# Designing a nanobody for the edge of an archaeal β-sheet

An exposed β-strand poses an awkward chemical problem. Its backbone offers hydrogen bonds only to a partner in the right register, while its side chains mix greasy patches that favor burial with charges that favor water. Our target, an archaeal DUF552 domain-containing protein, presents such a strand, flanked by loops rich in arginine. The binder is a nanobody of 126 residues.

Target sequence: MEMRRSGGREVIVWKLRGKLDDDSALKFECMVLNSDYRGENILLDLRDLDEVTLMGRRSIDRVVRGARNMGASVEIIPPDSGSDAPYSILPYRKP

Starting nanobody: QVQLQESGGGLVQAGGSLRLSCAASGSTRDIYVMGWYRQAPGKEREFVAGIVGVENTDYADSVKGRFTISRDNAKNTVYLQMNSLKPEDTAVYYCAVRTILGVGAYRVRPDEFDYWGQGTQVTVSS

Computed backbone of the complex, before any changes:
Amino acid sequence: MEMRRSGGREVIVWKLRGKLDDDSALKFECMVLNSDYRGENILLDLRDLDEVTLMGRRSIDRVVRGARNMGASVEIIPPDSGSDAPYSILPYRKP
Amino acid sequence: QVQLQESGGGLVQAGGSLRLSCAASGSTRDIYVMGWYRQAPGKEREFVAGIVGVENTDYADSVKGRFTISRDNAKNTVYLQMNSLKPEDTAVYYCAVRTILGVGAYRVRPDEFDYWGQGTQVTVSS
Repeated sequence: MEMRRSGGREVIVWKLRGKLDDDSALKFECMVLNSDYRGENILLDLRDLDEVTLMGRRSIDRVVRGARNMGASVEIIPPDSGSDAPYSILPYRKP
Repeated sequence: QVQLQESGGGLVQAGGSLRLSCAASGSTRDIYVMGWYRQAPGKEREFVAGIVGVENTDYADSVKGRFTISRDNAKNTVYLQMNSLKPEDTAVYYCAVRTILGVGAYRVRPDEFDYWGQGTQVTVSS
């Protein structure tokens, strides 16, 4: 049996944009859980997220921890703090 | 579009060191790979080093252990520290980048580029 690692270092870029709410967080998590990331390098780009709910933030945490537990390396580009709204989501929604 | 500004080239004696810099401007949020290739007169262009994000690097075998690529977290600037230079390192060095415009999952390699700069001459004398 031969275990072969690629000579080239591919990186999986996860580019997210818009709203990471309860529905889209579930879809994101399902996408990650259906793949094997052992030995992969992942770059998670959060700069273009406009809104992330509390569940969205927890989903990012679970995805990152899950990928790392599978043996992936995960690098995160956090949201910009420049002229764009900061990567923070108000925990309070209208009742 | 992306604009690339290289600096740091020049003449150096064998065994010496140079540090190349490349600053990207314009649509920099779409840049995921930054790196360098080189071309000597009469030779084919050659990948030198690349970085995806700030952690994922790769090098041509001919420069491993002598060259180090790095990228500033806060800026879109890539650096190439070139140590133990040899006459065969003489070439025009081009900064290069790879962009990704859409959302989703993409597989990229550190040696994939779609834009490059004007180049900077590095000359290593015996």

Every structure and outcome here is computed, with no assay behind it. Residues are numbered sequentially along each chain, without an antibody numbering scheme.

In the starting model, the nanobody's CDR3 loop pairs with the target strand, making backbone hydrogen bonds from G104, Y106 and V108 to target K15, V13 and V11, respectively. CDR1 reaches target K15 and the region around R47, while CDR2 lies near target R9 and E75. All replacements are in the nanobody, and each mutant is compared with the parent sequence, meaning the best design so far.

## 1. V54L + I100M + G104H

In CDR2, V54 makes a backbone hydrogen bond to target E75. In CDR3, I100 rests on target V13, and both I100 and G104 hydrogen-bond to target K15. Is this triple replacement neutral for predicted binding?

Prediction: No, it is detrimental, and the parent sequence stays.

L54 keeps its bond, but M100 and H104 make no lasting contact. The nanobody shifts, and its V103 leaves target R17. Disturbed strand pairing is a plausible cause, though no single replacement can be blamed.

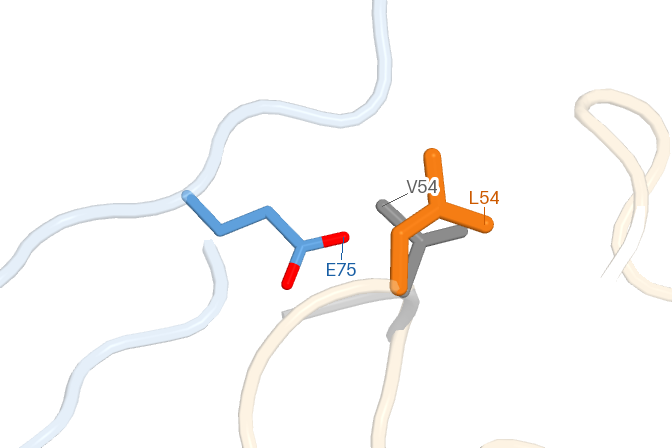
V54L near target E75, with the old side chain in gray, the new one in orange and the target in blue. Each close-up shows one of several predicted models, with close polar atoms joined by dashes; the discussion ignores those that don't recur across predictions.

## 2. V103P

V103 sits in CDR3, just ahead of the paired stretch, and leans against target R17. What does proline here do to the modelled strength of the complex?

Prediction: It strengthens it. V103P joins the parent sequence.

P103 still leans on R17, and the nanobody's I100 actually loses its backbone bond to target K15, so contacts do not explain the gain. Proline restricts the backbone and may hold the loop in a shape suited to pairing.

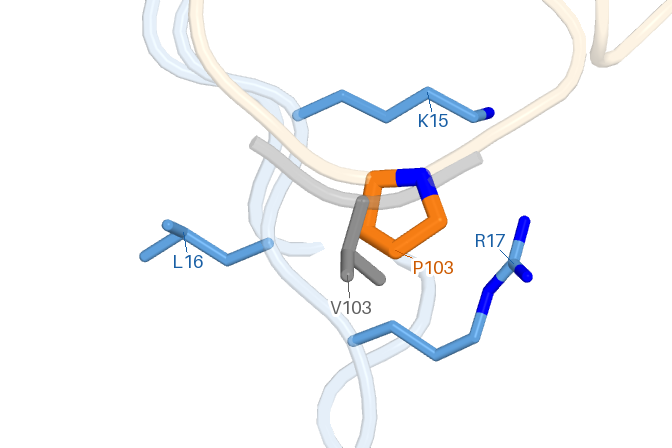
V103P beside target K15, L16 and R17.

## 3. D30Y + N56K + R109T

D30 in CDR1 forms a salt bridge with target K15. N56 in CDR2 touches target V11 and N41, and R109 in CDR3 lies against target E10. Does this mutant retain less predicted affinity than the parent sequence?

Prediction: Yes, it retains less.

Y30 packs against K15 but cannot pair with its charge. K56 adds a hydrogen bond to N41, and T109 still touches E10. Meanwhile, the nanobody's V54 and E55 lose their backbone bonds to target E75. The new bond apparently fails to offset the combined changes.

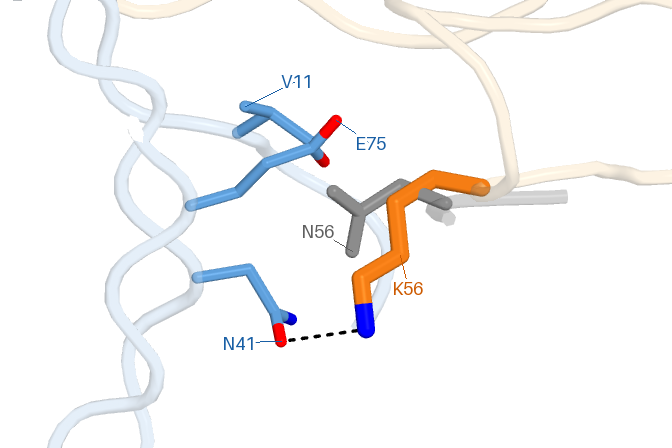
N56K with target V11, N41 and E75.

## 4. G104R

G104 pairs backbone to backbone with target K15, at one end of the CDR3 strand. True or false: with arginine here, the nanobody is expected to bind less well than the parent sequence.

Prediction: True, and by a wide margin.

R104 loses the pairing and only grazes target V13. Three other nanobody contacts disappear: the D30 salt bridge to target K15, the L101 backbone bond to target R17, and V108's packing on target V13. Histidine also lost the pairing in mutant 1, suggesting that this spot needs glycine's small size or backbone freedom.

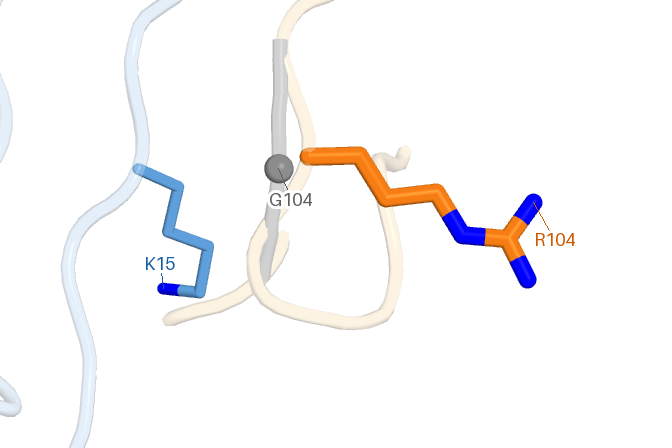
G104R near target K15.

## 5. V108E

V108 in CDR3 pairs with the backbone of target V11, and its side chain nestles against target V11 and V13. A basic question: what does glutamate here do to predicted affinity?

Prediction: It reduces it sharply.

E108 keeps the backbone bond and the V13 contact but stops packing on V11. The nanobody's R29 gains a backbone bond to target K15, while E55 and L101 lose theirs to target E75 and R17. The likely cost is placing a carboxylate against two valines, which offer nothing to replace its surrounding water.

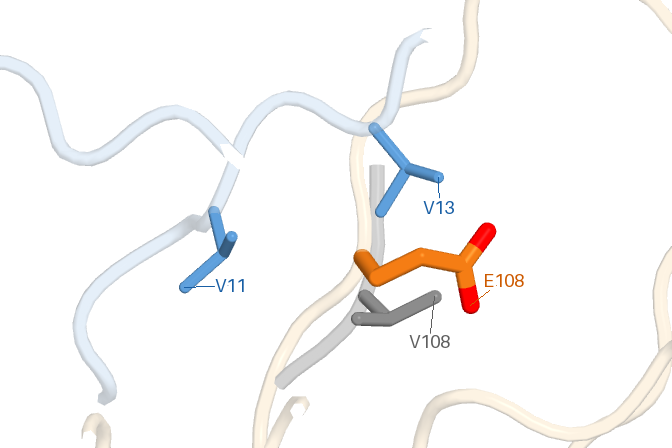
V108E against target V11 and V13.

## 6. Y106R

Y106, in the middle of the CDR3 strand, pairs with the backbone of target V13. Is any binding lost in the model when it becomes arginine?

Prediction: Yes, binding declines.

R106 preserves the pairing, but the nanobody's V108 comes off target V13 and L101 loses its bond to target R17. Tyrosine may help shape the loop, even though its own link to the target runs through the backbone.

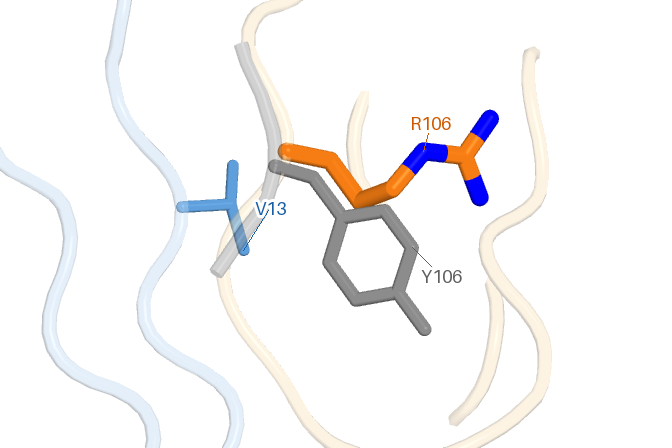
Y106R opposite target V13.

## 7. Y32P + G53F + L101K

Y32 in CDR1 spreads across target V13, K15, L43 and D45, hydrogen-bonding to K15 and D45. G53 in CDR2 skims target L43 and E75, and L101 in CDR3 makes a backbone bond to target R17. Is this combination neutral for predicted binding?

Prediction: No, it is harmful.

F53 finds hydrophobic partners in target L43 and I77, but P32 only brushes V13, K101 has no stable contact, and the nanobody changes position. Losing a tyrosine that serves both greasy and polar neighbors is a likely contributor, though it is not tested alone.

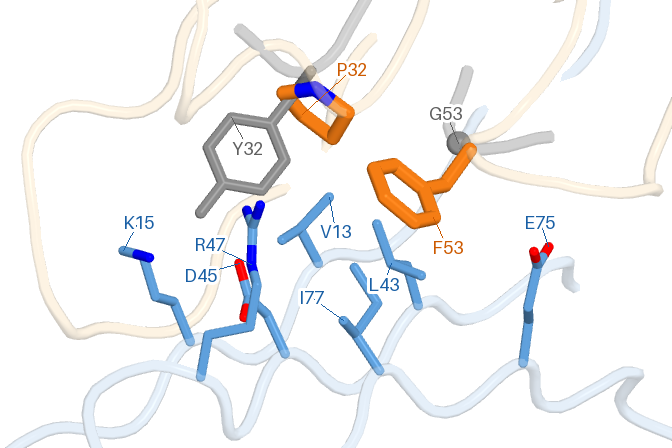
Y32P + G53F with target V13, K15, L43, D45, R47, E75 and I77.

## 8. E55G

E55 in CDR2 lies against target E75 and makes a backbone hydrogen bond to it, bringing two negative charges close together. What does glycine here do to the computed strength of the complex?

Prediction: Nothing notable, so the parent sequence keeps E55.

G55 hardly reaches E75, and the nanobody's N56 slips off target N41. Relief from repulsion may balance the lost contacts, or this part of the interface may contribute little.

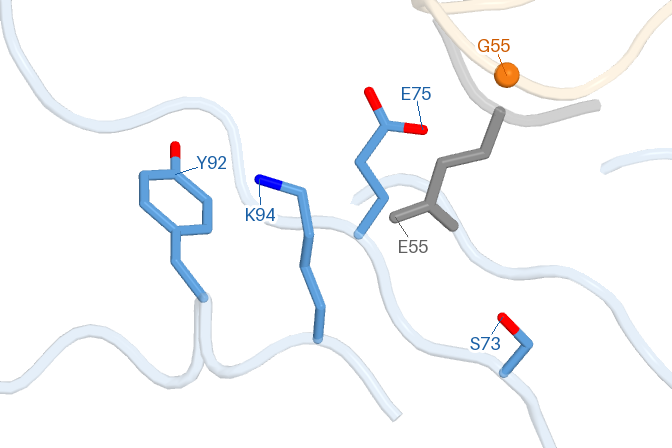
E55G near target S73, E75, Y92 and K94.

## 9. R29G

R29 in CDR1 forms salt bridges with target D48 and D80. It also packs against and hydrogen-bonds to target R47, despite their shared charge. Does the glycine mutant retain less predicted affinity than the parent sequence?

Prediction: Yes, it holds less.

G29 makes only glancing contact with R47, and the salt bridges and hydrogen bonds are gone. This polar patch seems to reward a side chain that can reach it, and glycine may also loosen CDR1.

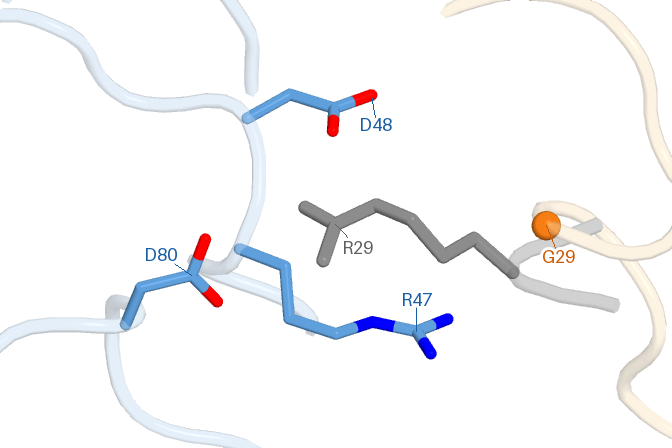
R29G facing target R47, D48 and D80.

## 10. D58R

D58, at the end of CDR2, lies against target R9 and forms a salt bridge with it. True or false: reversing this charge is expected to weaken binding.

Prediction: False; the mutant binds about as well, and the parent sequence is kept.

R58 has no persistent contact with the target. Salt bridges exposed to water often contribute little, which could explain why this one is dispensable.

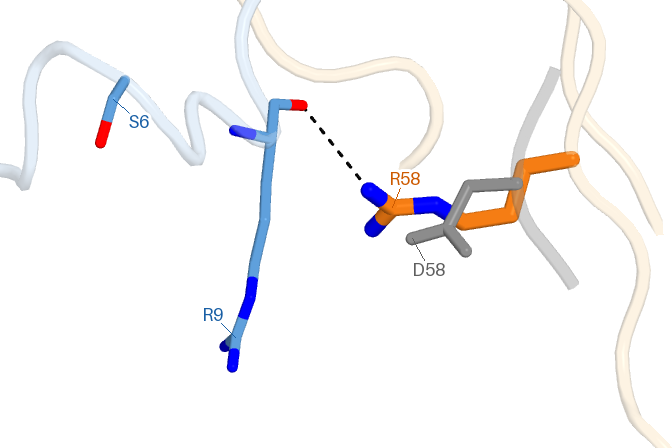
D58R near target S6 and R9.

## 11. E55D

The parent sequence still has E55 packed against target E75, with a backbone bond to it. Put simply, what does shortening this acid to aspartate do to predicted affinity?

Prediction: It leaves it essentially alone, and E55 stays.

D55 keeps the unfavorable charge but loses the bond and the packing. The nanobody's N56 trades contact with target N41 for a hydrogen bond to the backbone of target R9, and its D61 gains a salt bridge with target R4. Together with E55G, this suggests a tolerant position.

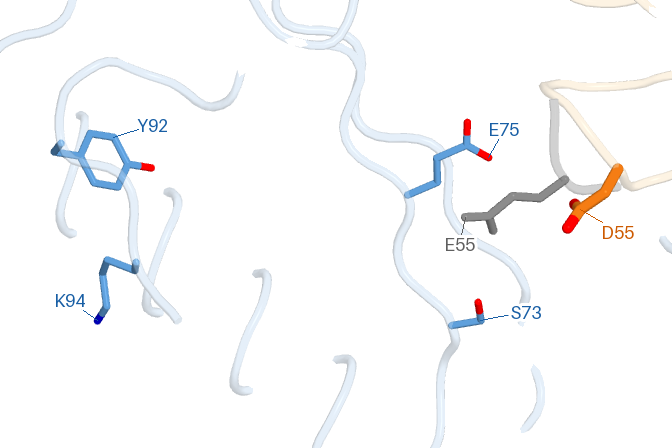
E55D near target S73, E75, Y92 and K94.

## 12. T57D

In the parent sequence, T57 of CDR2 makes only slight contact with target R9. Is binding lost in the model with aspartate here?

Prediction: No, it is preserved, without a gain that would change the parent sequence.

D57 is just as loosely associated with R9. An acid near an arginine does not guarantee a salt bridge, and the geometry here probably does not suit one.

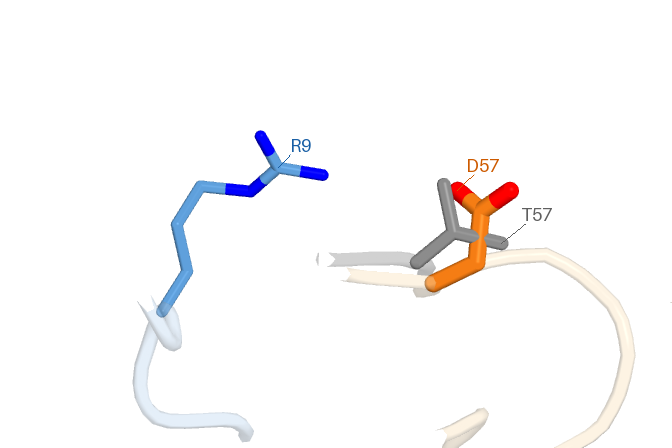
T57D beside target R9.

## 13. D30E + V54E + I100A

D30 in CDR1 pairs with the charge of target K15, V54 in CDR2 makes a backbone bond to target E75, and I100 in CDR3 covers target V13. Are these replacements neutral for predicted binding?

Prediction: No, they are strongly detrimental.

E30 moves its salt bridge to target R17 and approaches the like-charged target D48. E54 keeps its backbone bond, while A100 makes no consistent contact. The nanobody's Y32, L101 and V108 also lose contacts with target K15, R17 and V13, respectively. Uncovering V13 may matter, but the three effects cannot be separated.

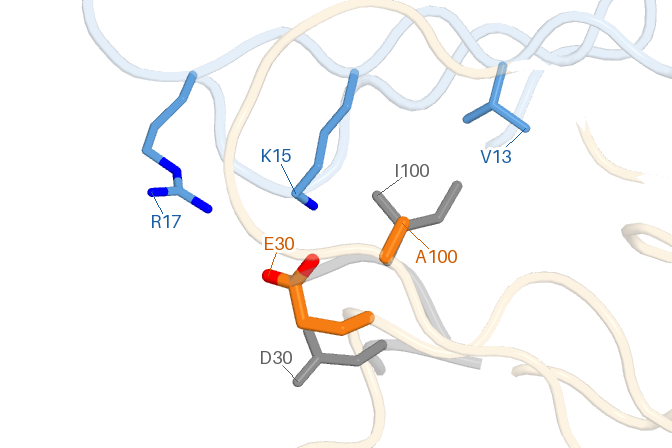
D30E + I100A with target V13, K15 and R17.

## 14. Y106M

Y106 still supplies the central backbone pairing between CDR3 and target V13. What does methionine here do to the modelled strength of the complex?

Prediction: It weakens it.

M106 keeps the pairing, and the nanobody's I100 regains its backbone bond to target K15. However, Y32 loses its hydrogen bond to K15, and V108 again leaves V13. With both a charged and a nonpolar replacement falling short, the aromatic ring probably helps position its neighbors.

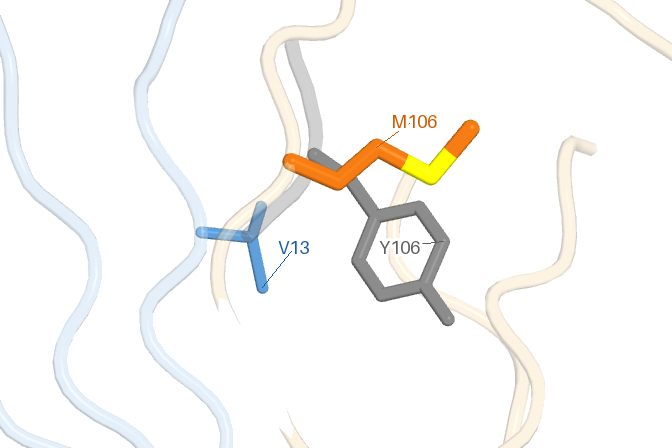
Y106M opposite target V13.

## 15. P110L

P110 lies just past the paired stretch of CDR3 and rests on target R9. Does the leucine mutant retain less predicted affinity than the parent sequence?

Prediction: No, it holds more. P110L is carried forward alongside V103P.

L110 makes a backbone-to-backbone hydrogen bond with R9 and packs against target E10 and V11. Elsewhere on the nanobody, framework F47 meets target R5, V52 reaches target L43, and N56 hydrogen-bonds to R9. Leucine has the backbone NH that proline lacks, so it plausibly extends the strand pairing while adding hydrophobic cover.

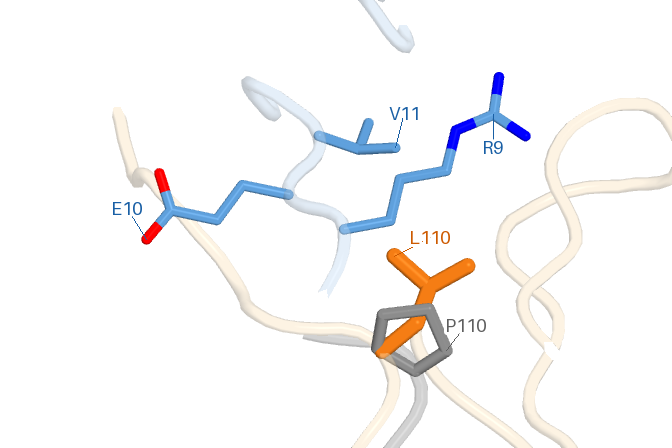
P110L along target R9, E10 and V11.

## 16. V54R

V54 in CDR2 contacts the acidic target residue E75 through a backbone hydrogen bond. True or false: with arginine here, the nanobody is expected to bind less well than the parent sequence.

Prediction: False; it binds about equally well, and V54 stays.

R54 keeps the backbone bond but forms no salt bridge. The nanobody's Y32 and W116 gain contacts with target R47 and M1, while D30, V52 and E55 lose interactions with target K15, L43 and E75. Leucine, glutamate and arginine all preserve the bond at position 54, so it seems largely indifferent to the side chain.

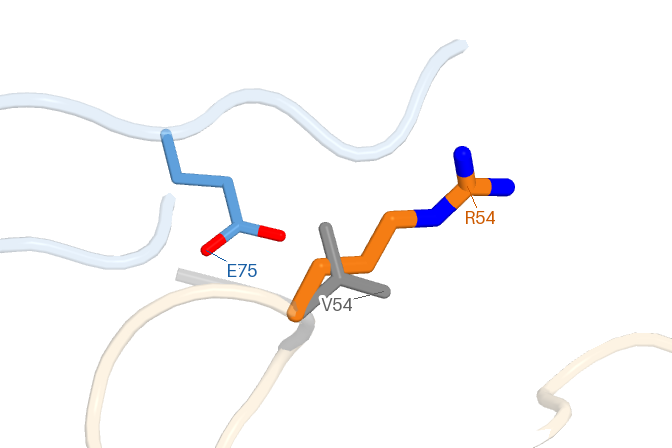
V54R near target E75.

## 17. R29N + L101R + A105S

R29 in CDR1 bridges to target D48 and D80 and hydrogen-bonds to the like-charged target R47. In CDR3, L101 makes a backbone bond to target R17, and A105 grazes target V13 and W14. What, simply, do these replacements do to predicted affinity?

Prediction: They raise it, and all three enter the parent sequence.

N29 gives up the salt bridges but hydrogen-bonds to target K15, R47 and D48. R101 keeps the bond to R17, and S105 adds one to W14. The nanobody's Y59 gains a backbone bond to target R5, although D30 now sits near the like-charged D48. Unlike glycine, asparagine maintains a polar network at position 29, and it avoids arginine's repulsion from R47. That may help, but the credit belongs to the set.

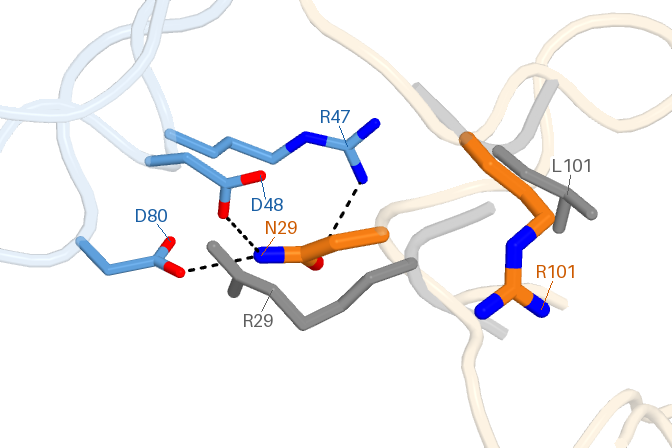
R29N + L101R, shown with target R47, D48 and D80.

## What this target wants from a binder

The best design carries R29N + L101R + V103P + A105S + P110L. It is predicted to bind far better than the starting nanobody, with a confidently modelled interface.

Final nanobody: QVQLQESGGGLVQAGGSLRLSCAASGSTNDIYVMGWYRQAPGKEREFVAGIVGVENTDYADSVKGRFTISRDNAKNTVYLQMNSLKPEDTAVYYCAVRTIRGPGSYRVRLDEFDYWGQGTQVTVSS

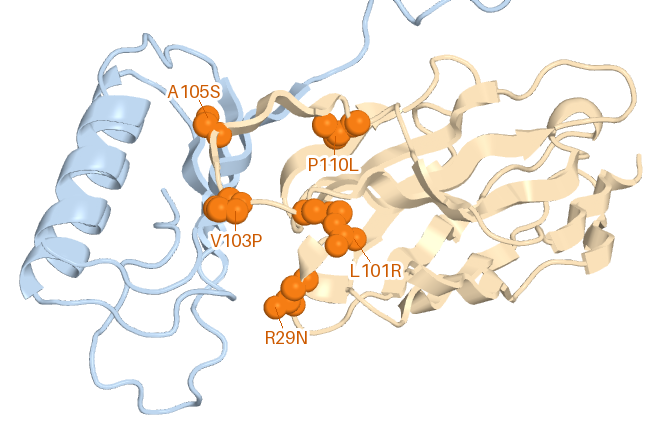
The final complex, with the target in pale blue, the nanobody in pale orange and the side chains changed from the start as orange spheres.

Above all, the predictions favor a CDR3 that pairs with the target strand, running from G104 at target K15 through Y106 and V108 to L110 at target R9. They favor glycine at 104, tyrosine at 106, a nonpolar side chain at 108 and leucine over proline at 110. Proline is favored at 103, just outside the pairing.

Around that core, the best model covers target V11, V13 and L43 with the nanobody's Y32, V52, I100, V108 and L110. Position 29 appears to need a polar side chain that engages target R47 and D48. The nanobody's R107 pairs with target E10 and E40, though it is never varied. CDR2 positions 54, 55, 57 and 58 tolerate the single replacements tried, and adding a complementary charge at 54 or 57 brings no predicted gain.

The predictions argue against bulk at 104, an acid at 108, losing the ring at 106 and stripping the side chain from 29. Replacing D30, Y32 or I100 also looks risky, although that evidence comes only from combined replacements.